# Substitutions in a minibinder against human ribonuclease-like protein 12

The target is human probable inactive ribonuclease-like protein 12.

Target sequence: EAVMSTLEHLHVDYPQNDVPVPARYCNHMIIQRVIREPDHTCKKEHVFIHERPRKINGICISPKKVACQNLSAIFCFQSETKFKMTVCQLIEGTRYPACRYHYSPTEGFVLVTCDDLRPDSFLGYVK

Starting binder sequence: PDYIYIPIPLPDDAFVVIEYDIRNRRLTVYFIDFDIPEDSPEGRRALRRGRRIARRLIRRLEQ

The two are predicted to dock like this:
Amino acid sequence: EAVMSTLEHLHVDYPQNDVPVPARYCNHMIIQRVIREPDHTCKKEHVFIHERPRKINGICISPKKVACQNLSAIFCFQSETKFKMTVCQLIEGTRYPACRYHYSPTEGFVLVTCDDLRPDSFLGYVK
Amino acid sequence: PDYIYIPIPLPDDAFVVIEYDIRNRRLTVYFIDFDIPEDSPEGRRALRRGRRIARRLIRRLEQ
């Protein structure tokens, strides 16, 4: 897979980046991946998934549950197992790169849209 | 707004972030360190280096 998808660039960090101060993981990754709203304000929440691409791609092949809102998406899929992830929630700042986040490692089921059996967009997670 | 952002990681979990406003051709450079203020000697040196890098990259993008 020579081309990284938008979902992989924005949401996938595997193996998890080893930042010097773990509590600053979100601050580091939000800056590094240029995570912001289209108007360059800080996103309120962003999720990084710590699973290998093969496991993420598997969401589209073997859906456990389909909860779909038609937003021009062809397929709407939930992972069959919980995925390791980090939830980053905004605590300070208004504009990129001055955004500061709370670091919350967690596990949850990942919801994505799929295009041609490949994950296309991250929709959220369920604990 | 049509901005290009280029984060450049530095030692000790710091960044120089280059912001280029394509429409107005204006460059802004940020120094981000979670412990060290931008107006420190270390921050000023990082900003000078970041500006040099930014000018080189912008020349390539506009060609």
């Amino acid at each position: 897979e020579a081309v990284m998808s938008t979902l992989e660039h924005l949401h996938v960090d595997y193996p998890q980046n080893d930042v010097p101060v773990p509590a600053r993981y979100c601050n580091h990754m939000i800056i590094q991946r240029v995570i912001r709203e289209p108007d360059h304000t800080c996103k309120k929440e962003h999720v990084f998934i710590h699973e290998r691409p093969r496991k993420i791609n598997g969401i589209c092949i073997s859906p456990k549950k389909v909860a779909c809102q038609n937003l021009s998406a062809i397929f709407c899929f939930q992972s069959e197992t919980k995925f390791k992830m980090t939830v980053c929630q905004l605590i300070e700042g208004t504009r990129y790169p001055a955004c500061r986040y709370h670091y919350s490692p967690t596990e949850g089921f990942v919801l994505v849209t799929c295009d041609d059996l490949r994950p296309d967009s991250f929709l959220g997670y369920v604990k | 707004p049509d901005y290009i952002y280029i984060p450049i990681p530095l030692p000790d979990d710091a960044f120089v972030v280059i912001e280029y406003d394509i429409r107005n051709r204006r460059l802004t450079v940020y120094f981000i360190d979670f412990d060290i203020p931008e107006d420190s000697p270390e921050g000023r040196r990082a900003l000078r280096r970041g500006r040099r890098i930014a000018r080189r990259l912008i020349r390539r993008l506009e060609q």

All structures and binding outcomes here are computational predictions, and none has been measured.

1. Binder residues Ile6, in the first strand, and Ala54, in the first helix, make no steady contact with the target. What does Ile6Val/Ala54Gly do? Predicted binding is stronger, and both substitutions are carried forward. Neither smaller residue makes steady contact either, so the contacts do not explain the gain.

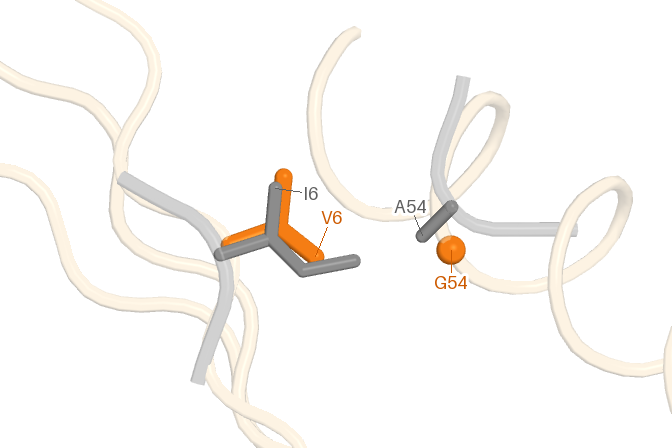
Ile6Val/Ala54Gly, with old side chains gray and new ones orange; target residues, blue in other close-ups, are too distant to be drawn. These views use one predicted model apiece and draw its polar contacts as dashes; the text goes by what most predictions agree on, which may be fewer bonds.

2. Pro7, in the binder's first strand, rests against target Ile31, Gln32 and Val34. How does Pro7Leu compare with the best design so far? It ranks far lower, so proline stays. Leucine loses target Val34, while binder Tyr5 loses its packing against target Arg36 and His40, and binder Val17 leaves target Tyr96. New polar contacts with target Arg24 and Arg100 do not compensate. Proline's compact, rigid ring probably helps seat the strand.

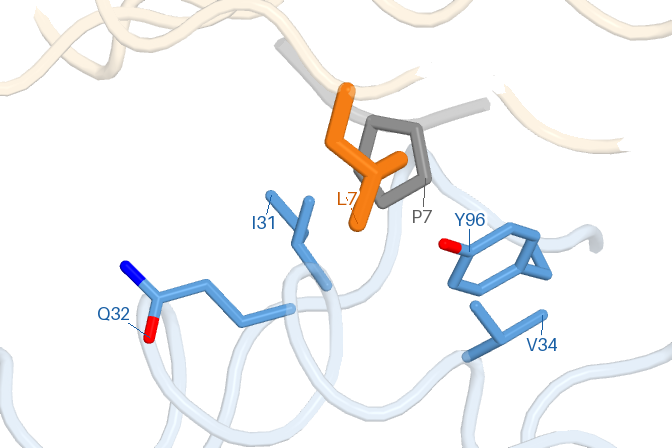
Pro7Leu, with target Ile31, Gln32, Val34 and Tyr96.

3. In the binder, second-strand Val17 touches target Tyr96 and Pro97, while third-strand Arg26 has no steady partner. How does Val17Tyr/Arg26Glu fare? It comes out far behind in the prediction and is dropped. The binder cannot be placed reliably on the target, so its new contacts are unknown. Tyrosine may be too bulky for the space valine fills, but the charge reversal at position 26 could also be responsible.

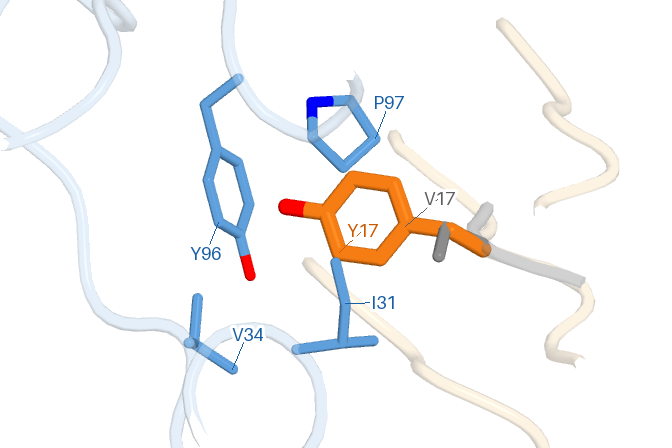
Val17Tyr, with target Ile31, Val34, Tyr96 and Pro97.

4. Binder Tyr3 and Tyr5, in the first strand, both touch target His40, with Tyr5 hydrogen bonding to it and also meeting target Val34, Arg36 and Tyr96. Binder loop residue Asp13 grazes target Val19, Pro20, Arg24 and His28, and third-strand Ile32 covers target Ile31, Pro97 and Ala98. What follows from Tyr3Asn/Tyr5Phe/Asp13Asn/Ile32Val? Predicted binding is about the same, and the set is not kept. Phe5 lacks the hydroxyl and loses the hydrogen bond and target Arg36, and the shorter Val32 loses target Ala98. Gains may offset this: Asn13 hydrogen bonds to target His28, and binder Asp2 engages target Arg36 and His40.

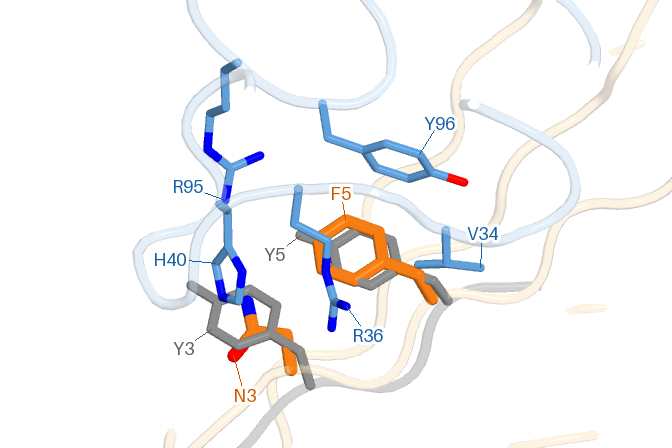
Tyr3Asn/Tyr5Phe, with target Val34, Arg36, His40, Arg95 and Tyr96.

5. Binder Tyr30, in the third strand, lies on target Pro97, and loop residue Phe34 meets target Arg24, Asn27 and Arg100. Binder Ile4 and Ile36 lack steady contacts. Where does Ile4Val/Tyr30Met/Phe34Leu/Ile36Lys rank? It is roughly level with the best design so far, which stays in place. Met30 keeps target Pro97, Leu34 touches only target Arg24, and binder Val17 loses target Tyr96. The wider reach of Phe34 seems dispensable, although the other substitutions could mask a cost.

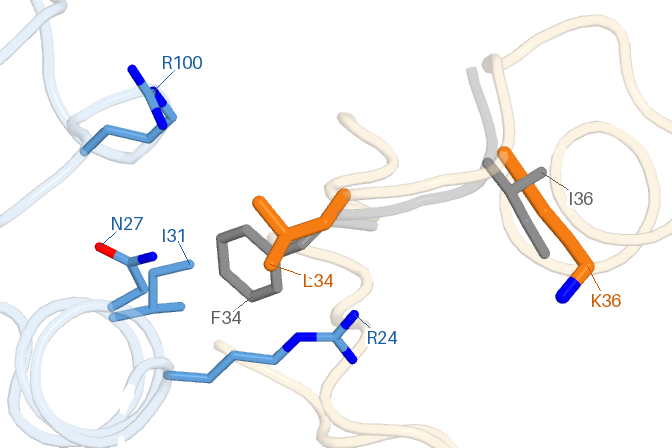
Phe34Leu/Ile36Lys, with target Arg24, Asn27, Ile31 and Arg100.

6. With binder Phe34 still against target Arg24, Asn27 and Arg100, what does Phe34Pro do alone? The design is superior by the score and becomes the best so far. Proline touches only target Arg24, but binder Asp13 now settles against that arginine and forms a salt bridge with it. A smaller, stiffer loop residue may let these opposite charges meet, which could be worth more than the contacts of the aromatic ring.

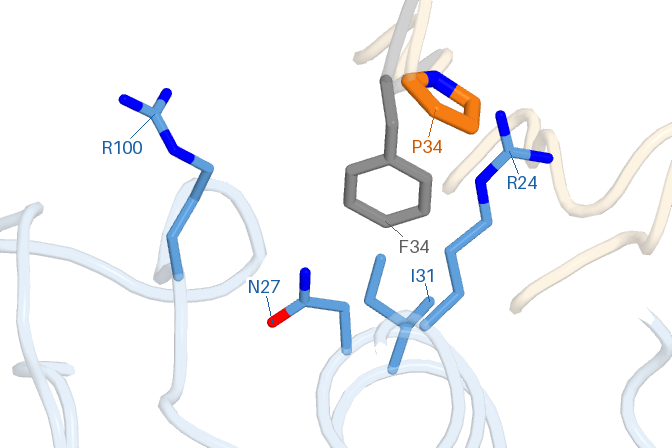
Phe34Pro, with target Arg24, Asn27, Ile31 and Arg100.

7. Binder Pro34 now sits against target Arg24. What is the effect of Pro34Arg? Predicted binding is weaker, and proline is retained. Arg34 still touches target Arg24, but brings a positive charge close to it, and binder Asp35 loses its salt bridge to that residue. Repulsion between the arginines is the likely cause.

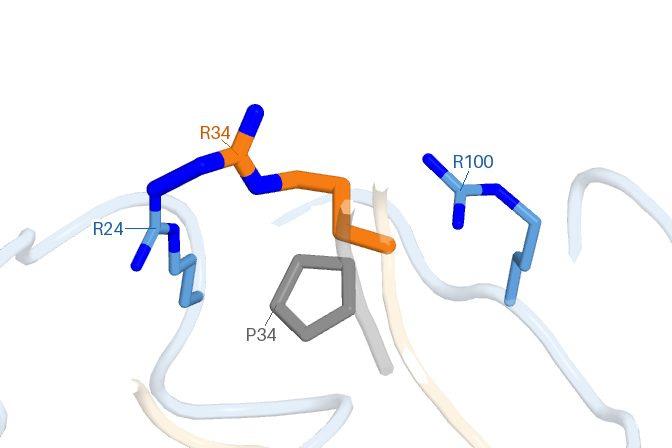
Pro34Arg, with target Arg24 and Arg100.

8. Binder Tyr3 touches target His40, and second-strand Phe15 spans target His28, Ile31 and Gln32. How does Tyr3Leu/Phe15Leu compare? It is far inferior by the score and is discarded. Leu3 keeps its partner, but Leu15 loses target Gln32, which binder Pro9 now touches. Binder Tyr5 loses target Arg36 and its hydrogen bond to target His40, and binder Asp13 trades packing on target Arg24 for Pro20. A broad aromatic ring may cover this target helix better than leucine does, though neither substitution is tested alone.

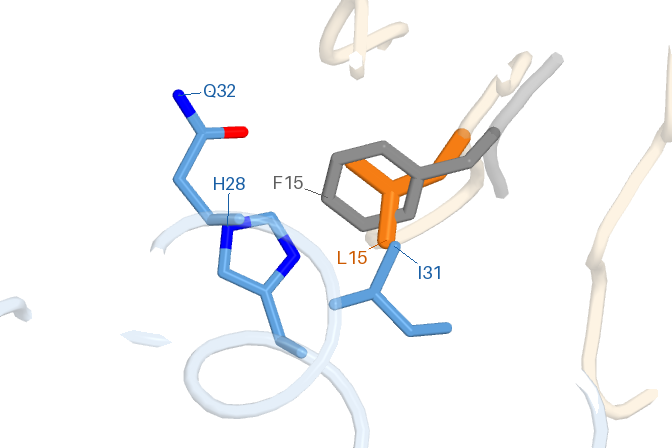
Phe15Leu, with target His28, Ile31 and Gln32.

9. Binder Asp2, in a loop, has no steady contact, while Tyr30 lies on target Pro97. What comes of Asp2Pro/Tyr30Gln? The design ranks slightly lower and is set aside. Gln30 still reaches target Pro97, but binder Ile32 loses target Ala98. A polar amide may suit this nonpolar patch less well than a ring, although Pro2 could contribute.

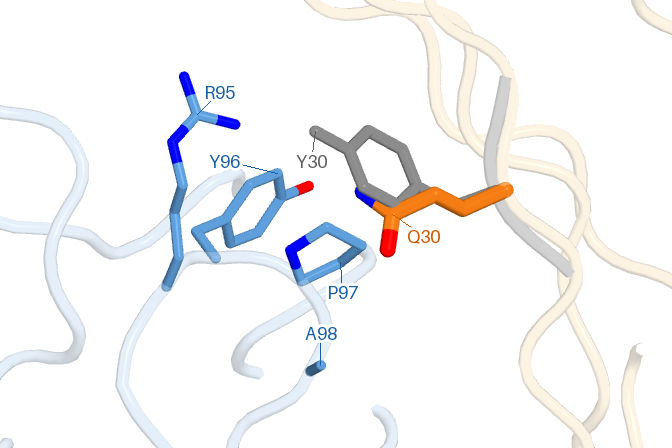
Tyr30Gln, with target Arg95, Tyr96, Pro97 and Ala98.

10. Binder Tyr30 again starts on target Pro97. In the binder's loops, Asp12 only brushes target Arg24, and Glu38, like first-strand Ile4, has no steady partner. How does Ile4Val/Asp12Gly/Tyr30Trp/Glu38Ala fare? It comes out slightly ahead in the prediction, and all four substitutions are carried forward. Trp30 covers both target Pro97 and Ala98, while the other three positions gain no contacts. The larger ring is a plausible source of the gain, but its effect is not isolated.

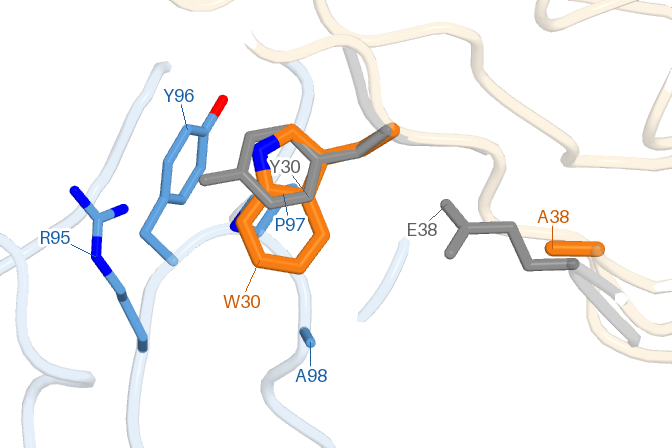
Tyr30Trp/Glu38Ala, with target Arg95, Tyr96, Pro97 and Ala98.

11. Binder Tyr3 leans on target His40. What does Tyr3Asn do by itself? Predicted binding is essentially unchanged, and tyrosine stays. Asn3 keeps the contact, binder Pro1 picks up target Asp39 and His40, and binder Ile32 loses target Ala98. Position 3 apparently does not need an aromatic ring, which casts suspicion on Phe15Leu in design 8 without clearing Tyr3Leu.

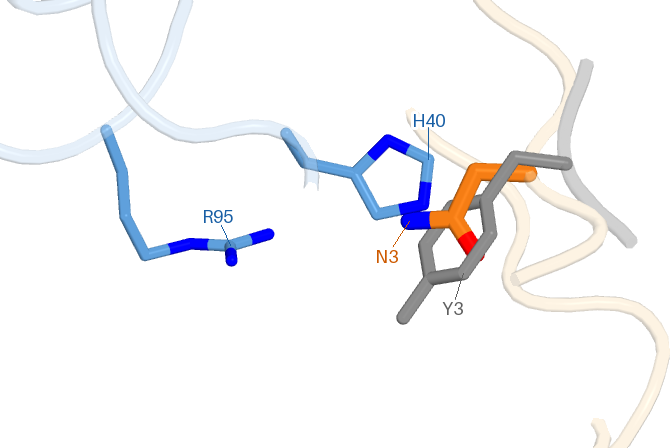
Tyr3Asn, with target His40 and Arg95.

12. Binder Asp13 lies against target Arg24 and forms a salt bridge with it. Where does Asp13Phe rank? It falls slightly lower than the best design so far, so aspartate remains. Phe13 instead meets target Val19 and Pro20, and binder Ile32 loses target Ala98. The new nonpolar contacts probably repay only part of what the salt bridge provides.

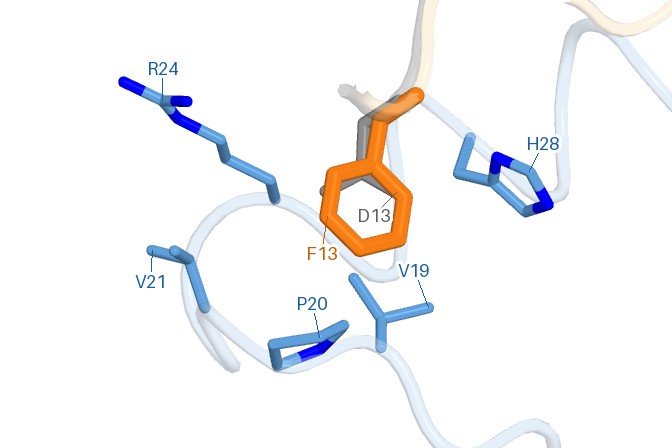
Asp13Phe, with target Val19, Pro20, Val21, Arg24 and His28.

13. Binder Trp30 covers target Pro97 and Ala98, and Pro34 touches target Arg24, while binder Val6 and Ala38 have no steady contacts. What happens when Val6Ile/Trp30Tyr/Pro34Phe/Ala38Glu restores their starting residues? Predicted binding is weaker, and the set is rejected. Tyr30 loses target Ala98 but hydrogen bonds to target Arg95. Phe34 meets target Arg24, Asn27, Ile31 and Arg100, with a backbone hydrogen bond to the last, yet binder Asp13 gives up its salt bridge and touches target Val21 instead. As in design 6, the charge pair may matter more than phenylalanine's reach, though the loss cannot be assigned to one substitution.

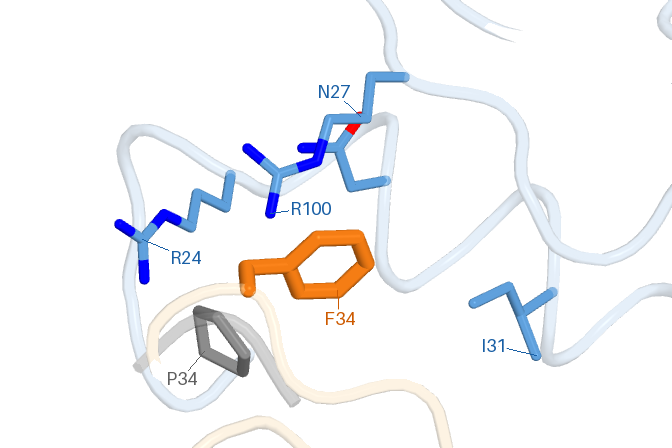
Pro34Phe, with target Arg24, Asn27, Ile31 and Arg100.

14. Binder Ala14 in the second strand, Ala38 in a loop and Gly54 in the helix make no steady target contact, while Trp30 rests on target Pro97 and Ala98. How does Ala14Gly/Trp30Gln/Ala38Asp/Gly54Ala compare? It comes out behind in the prediction and is not adopted. Gln30 keeps only target Pro97. Reduced nonpolar coverage would fit design 9, but the other substitutions may matter too, since glycine, for example, tends to destabilize a strand.

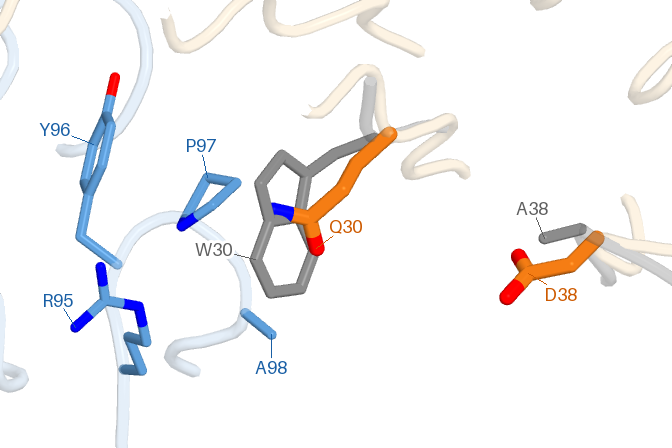
Trp30Gln/Ala38Asp, with target Arg95, Tyr96, Pro97 and Ala98.

The best design overall is design 10, whose predicted binding is far stronger than that of the starting binder and whose interface is modelled with confidence. It carries Ile4Val/Ile6Val/Asp12Gly/Tyr30Trp/Phe34Pro/Glu38Ala/Ala54Gly.

Final binder sequence: PDYVYVPIPLPGDAFVVIEYDIRNRRLTVWFIDPDIPADSPEGRRALRRGRRIGRRLIRRLEQ

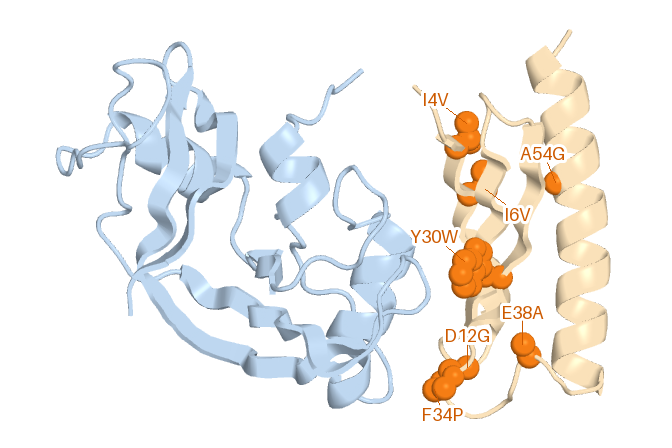
The whole final complex, with the target pale blue, the binder pale orange and side chains that differ from the start as orange spheres.

The predictions favor a binder whose strands lay rings and compact nonpolar side chains against this target. Binder Pro7 and Phe15 cover the target helix around Ile31 and Gln32, and binder Tyr5 spans target Val34, Arg36, His40 and Tyr96. Binder Val17, Trp30 and Ile32 surround target Pro97, with tryptophan tentatively preferred at position 30. Position 3 accepts either tyrosine or asparagine.

Near target Arg24, the predictions favor acidic residues at binder positions 13 and 35, together with proline at 34. Binder Glu19 also pairs with target Arg95 in the final model, although its contribution is untested. The predictions disfavor leucine at binder position 7, a positive charge at 34 and, mildly, phenylalanine at 13. Leucine at 15, tyrosine at 17 and glutamine at 30 are also suspect, though each appears only alongside other substitutions.